# Antibody Fv substitutions against RecX

The target was the regulatory protein RecX from Pseudomonadaceae: MADIDPDQQRRECEARYWLKRGFTSKEKVAELEKLLTSTRGANGVAYLVEEMRRQWGRRAEWLGGRNG

The starting Fv, numbered sequentially along each chain, was: VH: QVQLVQSGAEVKKPGSSVKVSCKASGYTFTSRSLHWVRQAPGQGLEWMGIILPSSGNAYYNQRFKGRVTITADESTSTAYMELSSLRSEDTAVYYCARDSAYGMSFAYWGQGTLVTVSS VL: DIVMTQTPLSLSVTPGQPASISCRSSQSVIYNGSFDALHWYLQKPGQSPQLLIYKASNRFSGVPDRFSGSGSGTDFTLKISRVEAEDVGVYYCMQSSKSPNTFGQGTKLEIK

Folding the sequences together gives this model.
């Protein structure tokens, strides 16, 4: 296994999934929070959104840029 | 290092409101969520709610029936919890606690604020 | 709400002896099919709670290795292999998998 924390891998993958679906602004993230709170609870949503912020700051590593 | 410093003890009458502050330092205030937890004398811990800094949204334990309001002021790195329509049963120590990267656990806690509700 | 039930509610232990505290949840505390969002805290007399164990079995930074956590799903255990005087206080389990977050009633540990 390349990573020693599979929970962190899942968290990062999910964060990137939502960012790719356009949840990249304060308004859209707030919409996502409301969408997911009933199934994840506020804690789970906070946990996801905190990772989305980190992954957005690192987006050059995983987003776009394969084509010119 | 992370610190959460809360406002001082308060004595309140039934029917009034209390607003407790929690000043955060040692990290980027908006990067982590803050929770409020209370503890009545000789009793266990009770979660009250959370504020998510990314949106400014707060979410509450339904047992407080809209009596609790959690807010934050980014310019002062301070979160607030206001509890209205106070009852004697609200006598408790109120804690703020920071959400952590450790599985949604609370690694950092404020020192606690005693709120006494008595006539 | 997920009800967290701790047993025993109090424990009197001779220094150097082991202690074991159980936490049972009314529903699974697995977050999003990923991990048990079950954590253990110690509240020493006159202090705020402090994190001991997160995600059922991981020791938080600075926590002595005599503390260990185990379990999954709905049944969890905190063990202290050799109790020391500094371990006195009230131990709480907490689940954070579903809102609202809920704590067990606490287990008071005393030195005999």
């Amino acid at each position: 296994m390349a990573d020693i924390d599979p929970d962190q891998q899942r968290r990062e993958c999910e964060a990137r999934y939502w960012l790719k679906r356009g949840f990249t602004s304060k308004e859209k993230v707030a919409e996502l929070e409301k969408l997911l709170t009933s199934t994840r609870g506020a804690n789970g949503v906070a946990y996801l959104v905190e990772e989305m912020r980190r992954q957005w700051g690192r987006r050059a590593e995983w987003l776009g840029g394969r084509n010119g | 290092q992370v610190q959460l410093v809360q406002s001082g003890a308060e004595v309140k009458k039934p029917g009034s409101s209390v607003k407790v502050s929690c000043k955060a330092s040692g990290y980027t205030f908006t990067s982590r969520s803050l929770h409020w937890v209370r503890q009545a004398p000789g009793q266990g811990l009770e979660w009250m709610g959370i504020i998510l800094p990314s949106s400014g949204n707060a979410y509450y334990n339904q047992r407080f029936k809209g009596r609790v309001t959690i807010t934050a002021d980014e310019s002062t790195s301070t979160a607030y919890m206001e509890l209205s329509s106070l009852r004697s049963e609200d006598t408790a120590v109120y804690y703020c606690a920071r959400d952590s990267a450790y599985g949604m656990s609370f690694a950092y806690w404020g020192q606690g604020t005693l709120v006494t509700v008595s006539s | 709400d997920i009800v967290m039930t701790q047993t025993p509610l109090s424990l009197s232990v001779t220094p150097g002896q082991p202690a074991s505290i159980s936490c049972r949840s009314s529903q699974s505390v697995i977050y999003n099919g990923s991990f048990d969002a079950l954590h253990w805290y110690l509240q020493k007399p006159g202090q705020s709670p402090q994190l001991l164990i997160y995600k059922a079995s991981n020791r938080f930074s600075g926590v002595p290795d005599r503390f260990s956590g185990s379990g999954s799903g709905t049944d969890f255990t905190l063990k202290i292999s050799r109790v020391e005087a500094e371990d006195v206080g009230v131990y709480y389990c907490m689940q954070s998998s579903k809102s609202p977050n809920t704590f067990g009633q606490g287990t008071k540990l005393e030195i005999k």

Every structure here, and every gain, loss or lack of change, was computed rather than measured.

## Heavy CDR1, heavy CDR2 and light CDR3

Trial 1 changed heavy Arg32 to Lys. The arginine formed a salt bridge with target Glu50 but sat near the like charges of target Arg11 and Arg54. Predicted binding was about the same, so the parent sequence, the best design so far, was retained. Lysine kept the bridge and stayed near Arg54, while heavy Ser33 lost its hydrogen bonds to Glu50, perhaps offsetting any relief from Arg11.

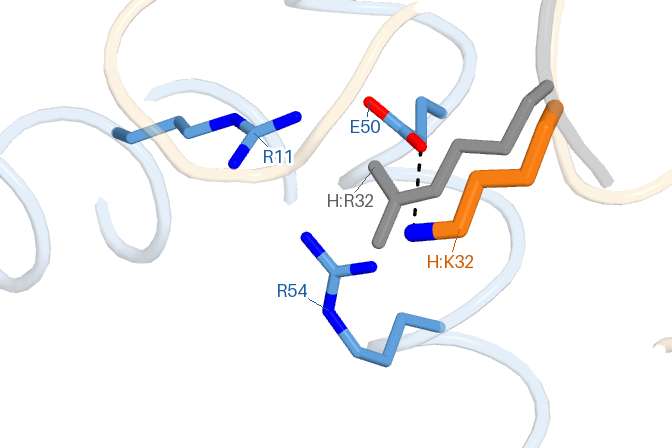
Heavy Arg32 to Lys near target Arg11, Glu50 and Arg54, with the old side chain gray, the new one orange and the target blue. Throughout, dashed lines are the polar contacts of just the one model drawn; the discussion ignores those that don't recur across predictions.

Trial 2 changed heavy Ser54 to Tyr, where serine only grazed target Lys26, Glu33, Val49 and Arg53. Predicted affinity increased greatly, and this became the parent sequence. Tyrosine lay against target Ser25, Lys26, Val29 and Arg53, hydrogen bonding to Arg53 and the Lys26 backbone. Its broad ring and polar tip probably engaged a surface that serine could hardly reach.

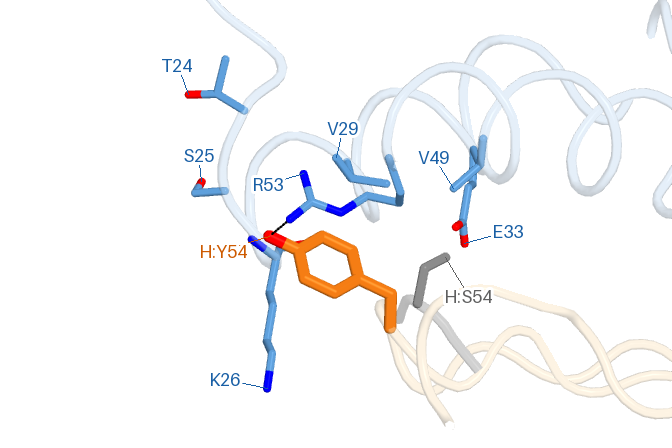
Heavy Ser54 to Tyr near target Ser25, Lys26, Val29 and Arg53.

In trial 3, light Ser99 to Asn replaced a residue in marginal contact with target Asn43. The predicted effect was neutral, and it was not kept. Asparagine hydrogen bonded to Asn43, but heavy Tyr54 lost its bond to target Arg53, possibly an even trade.

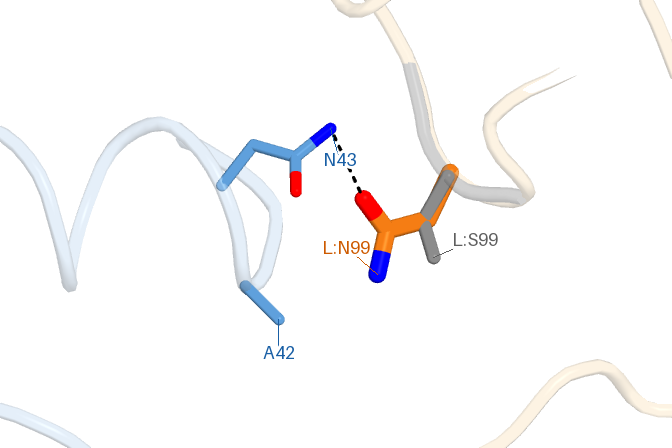
Light Ser99 to Asn beside target Ala42 and Asn43.

## Both CDR1 loops and their neighbors

Trial 4 combined heavy Tyr54 to Leu with light Ile30 to Leu. The tyrosine spanned target Lys26 and Arg53, whereas the isoleucine had no consistent target contact. Predicted binding was much weaker, and the pair was dropped. Heavy Leu54 touched only target Lys26 and Val29, without hydrogen bonds, and light Leu30 remained unengaged. That made the heavy substitution the likelier cause.

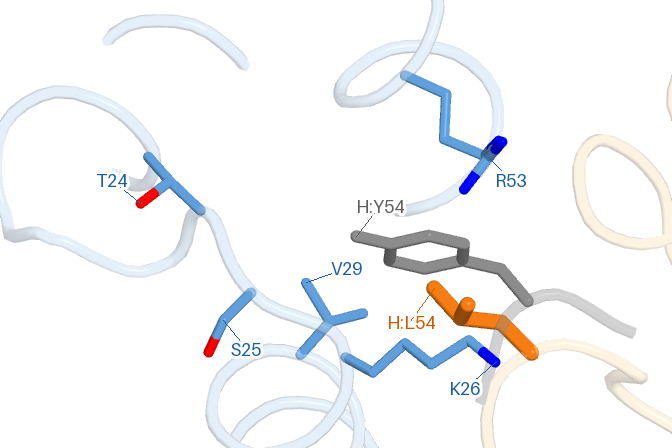
Heavy Tyr54 to Leu near target Lys26, Val29 and Arg53.

Trial 5 changed heavy Ser33 to Arg. Serine hydrogen bonded to target Glu50 through both backbone and side chain. The substitution was predicted to be tolerated, leaving the parent sequence unchanged. Arginine kept the backbone bond, formed a salt bridge with Glu50, and reached target Ala46 and the Asn43 backbone. The cost of desolvating and ordering a long charged side chain may have canceled those additions.

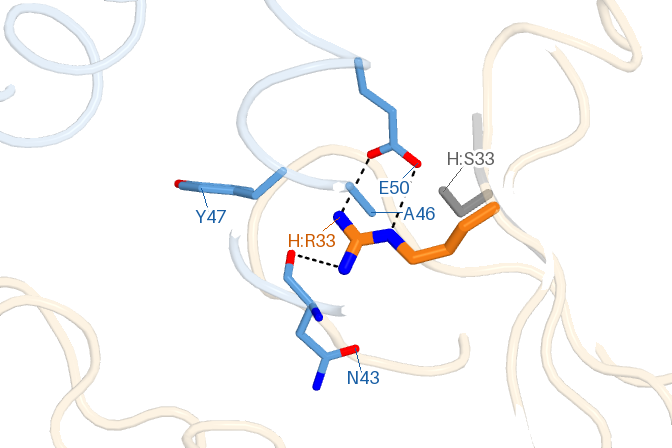
Heavy Ser33 to Arg with target Asn43, Ala46 and Glu50.

Trial 6 tested heavy Ser55 to Trp, where serine rested against target Ala30 and hydrogen bonded to target Glu33. The result was a large predicted loss, so serine stayed. The variant could not be placed reliably on RecX, leaving its contacts unknown. An indole may simply have been too bulky so close to the helix.

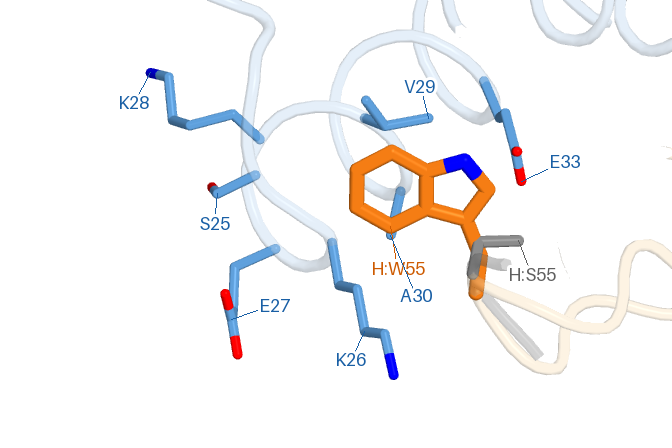
Heavy Ser55 to Trp, laid onto the earlier design's pose, near target Lys26, Ala30 and Glu33.

Trial 7 made heavy Tyr54 to Leu alone, removing the ring that contacted target Ser25, Lys26, Val29 and Arg53. Predicted affinity decreased sharply, and tyrosine stayed. Leucine again reached only Lys26 and Val29. This substitution was therefore enough to account for trial 4, suggesting that hydrophobicity could not replace tyrosine's shape and hydrogen bonding.

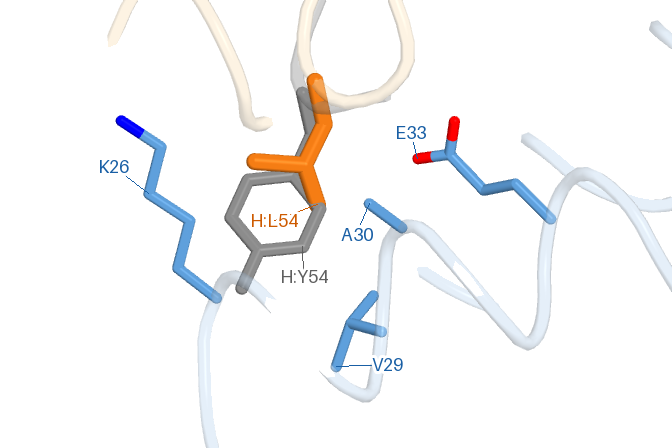
Heavy Tyr54 to Leu, with the old binder laid onto the new pose, near target Lys26, Val29, Ala30 and Glu33.

Trial 8 changed light Ser34 to Thr at a hydrogen bond to target Asp7. Predicted affinity held level, and serine was retained. Threonine preserved the bond and leaned against target Arg10, so its extra methyl group apparently fitted but added little.

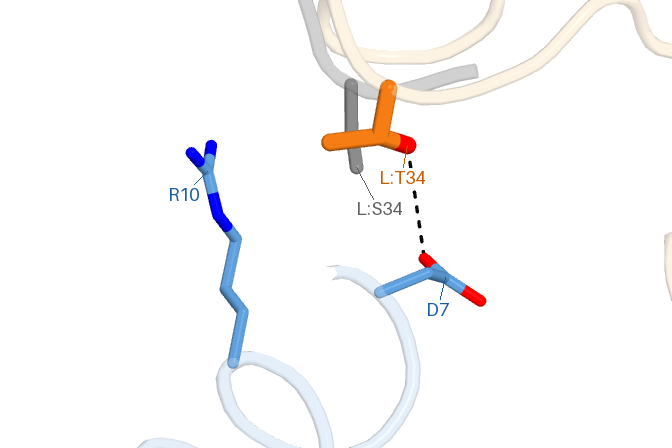
Light Ser34 to Thr beside target Asp7 and Arg10.

Trial 9 paired heavy Ser31 to Asn with heavy Tyr54 to Pro. The serine only brushed target Glu50, while the tyrosine covered the patch around target Lys26. The predicted effect was strongly negative, and neither was kept. Asparagine and neighboring heavy Thr30 gained hydrogen bonds to target Arg53, but proline scarcely reached Lys26 or Arg53. Losing the aromatic ring probably dominated, although Asn31 was not tested separately.

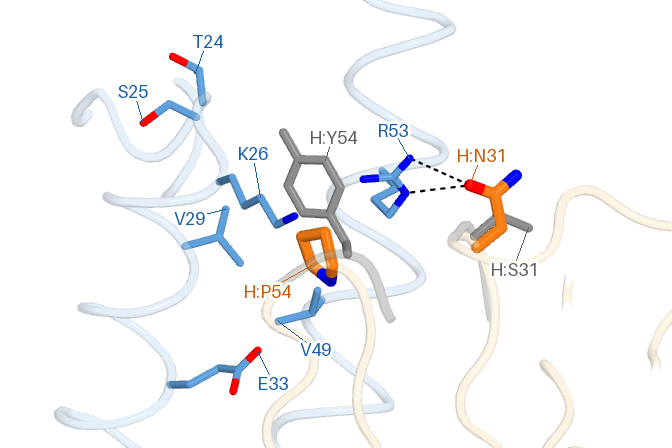
Heavy Tyr54 to Pro and heavy Ser31 to Asn near target Lys26, Val29 and Arg53.

Trial 10 joined heavy Tyr54 to Leu with light Lys98 to Glu. The tyrosine occupied the same patch, and the lysine made glancing contact with target Asn43. The pair was predicted to be highly damaging and was discarded. Leucine touched only target Lys26, and glutamate found no lasting partner. The charge reversal evidently did not make up for the missing tyrosine.

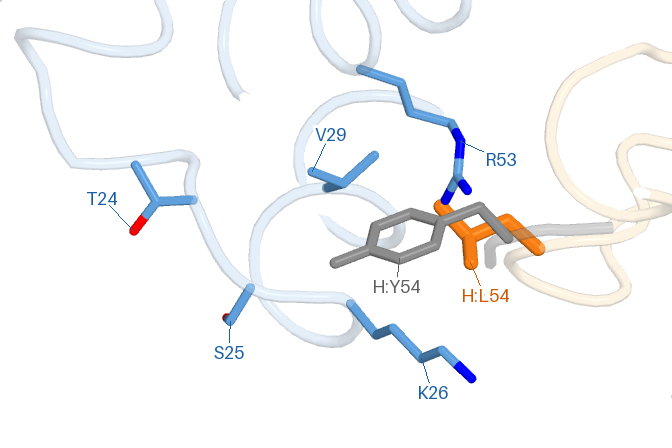
Heavy Tyr54 to Leu with target Ser25, Lys26, Val29 and Arg53.

## Around target Glu50 and Glu33

Trial 11 changed heavy Asp99 to Ser in CDR3, where the aspartate lay close to target Glu50. Predicted binding was stronger, and the variant became the parent sequence. Serine hydrogen bonded to Glu50, and heavy Arg32 now packed against that glutamate too. Replacing a repelling charge with a hydrogen bond donor likely outweighed the loss of the bond between heavy Tyr54 and target Arg53.

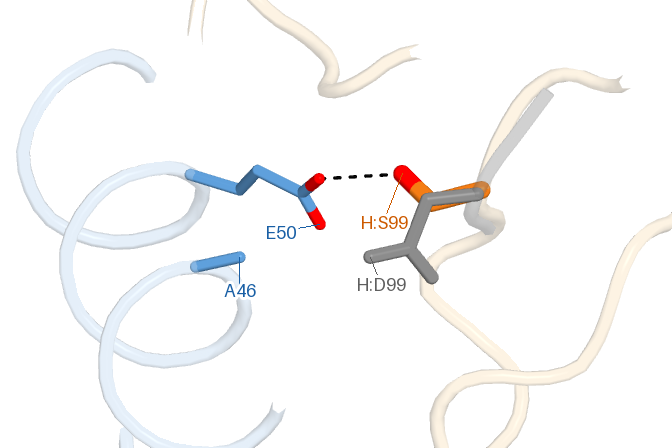
Heavy Asp99 to Ser near target Ala46 and Glu50.

Trial 12 combined heavy Met104 to His with light Asn101 to Ser. Methionine lay against target Asn43 and Tyr47, and the light-chain asparagine hydrogen bonded to Asn43. There was no clear predicted gain or loss, so neither was carried forward. Histidine contacted target Ala46 and Tyr47, while serine maintained the Asn43 bond. Elsewhere, new contacts with target Glu33 and Asn43 may have balanced a lost salt bridge from light Lys55 to target Asp5.

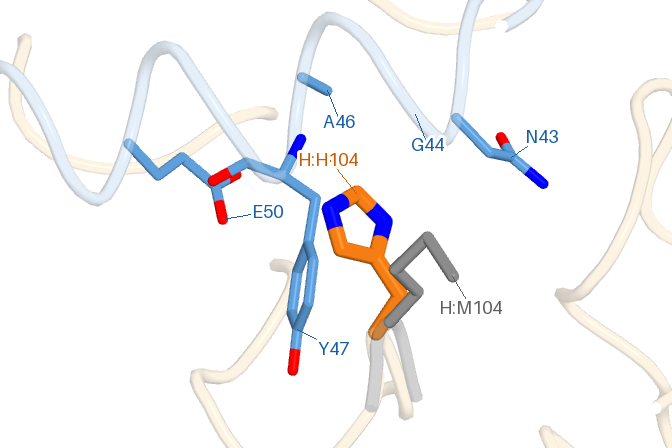
Heavy Met104 to His near target Asn43, Ala46 and Tyr47.

Trial 13 changed heavy Arg32 to Tyr and heavy Asn57 to Lys. Arginine bridged to target Glu50 while sitting near target Arg11, and asparagine hydrogen bonded to target Glu33. The pair was predicted to be advantageous and entered the parent sequence. Tyrosine settled against target Arg54, and lysine against target Ala30 and Glu33. New hydrogen bonds linked the heavy Ser31 backbone to Arg54 and heavy Tyr59 to Glu33. Reduced repulsion and added packing were both plausible reasons, but neither substitution could be credited alone.

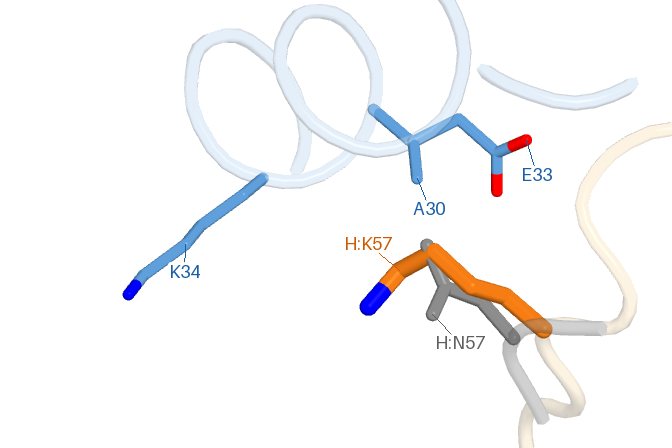
Heavy Asn57 to Lys beside target Ala30, Glu33 and Lys34.

## The light chain along target Gly41 to Tyr47

Trial 14 changed light Ser99 to Asp, where serine skimmed target Ala42 and Asn43. Predicted binding hardly moved, and the parent sequence stood. Aspartate contacted target Gly41 and Ala42 and hydrogen bonded to the Ala42 backbone. Losses elsewhere, including the salt bridge from light Lys55 to target Asp5, may have offset this.

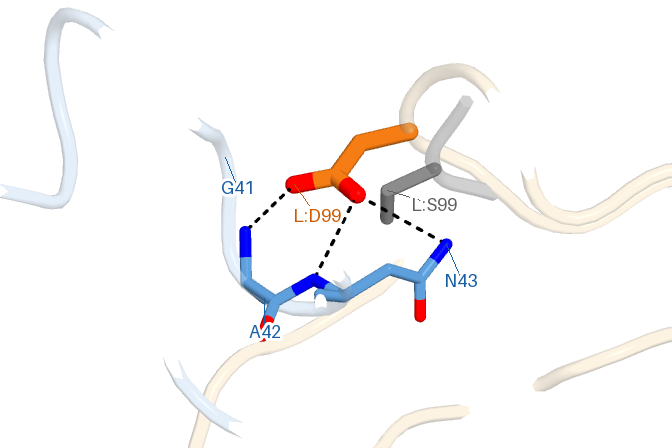
Light Ser99 to Asp near target Gly41, Ala42 and Asn43.

Trial 15 changed light Tyr31 to Asn, removing a ring that lay on target Gly44 and Tyr47. The substitution was predicted to be tolerated but was not adopted. Asparagine made no persistent target contact, so the contacts did not explain the neutral result.

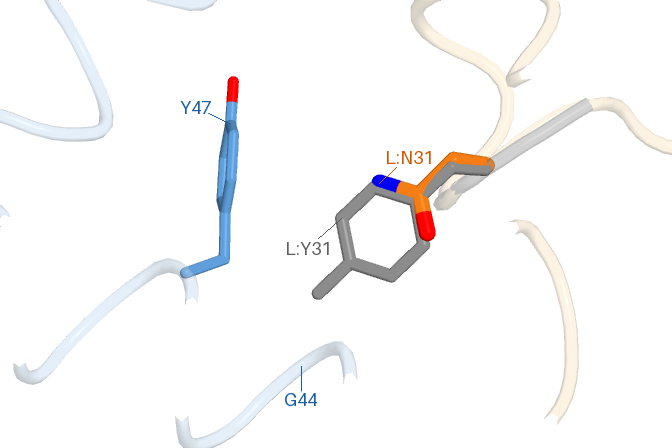
Light Tyr31 to Asn beside target Gly44 and Tyr47.

## The whole interface

The best design carried heavy Arg32 to Tyr, Ser54 to Tyr, Asn57 to Lys and Asp99 to Ser. Its predicted binding was much stronger than that of the starting Fv, and its interface was modeled with confidence.

Its sequence was: VH: QVQLVQSGAEVKKPGSSVKVSCKASGYTFTSYSLHWVRQAPGQGLEWMGIILPYSGKAYYNQRFKGRVTITADESTSTAYMELSSLRSEDTAVYYCARSSAYGMSFAYWGQGTLVTVSS VL: DIVMTQTPLSLSVTPGQPASISCRSSQSVIYNGSFDALHWYLQKPGQSPQLLIYKASNRFSGVPDRFSGSGSGTDFTLKISRVEAEDVGVYYCMQSSKSPNTFGQGTKLEIK

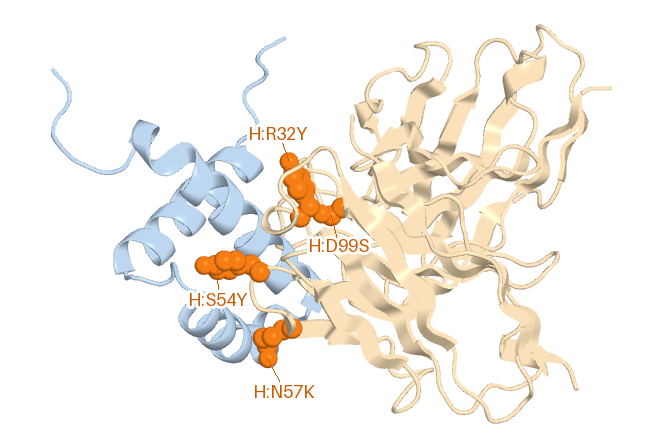
The final complex, with RecX pale blue, the Fv pale orange and side chains that differ from the start as orange spheres.

The predictions most clearly favored tyrosine at heavy 54, covering target Ser25, Lys26, Val29 and Arg53 and hydrogen bonding to the nearby backbone. They also favored a small neutral donor at heavy 99, facing target Glu50, and the combination of heavy Tyr32 and Lys57 against target Arg54 and Glu33. Heavy 55 fared far better as a small polar serine than as tryptophan. The light chain contacted target Asp7, Asn43 and Tyr47, but substitutions made there alone had little predicted effect. The choices to avoid, by these predictions, were serine, leucine or proline at heavy 54, great bulk at heavy 55, and a negative charge at heavy 99.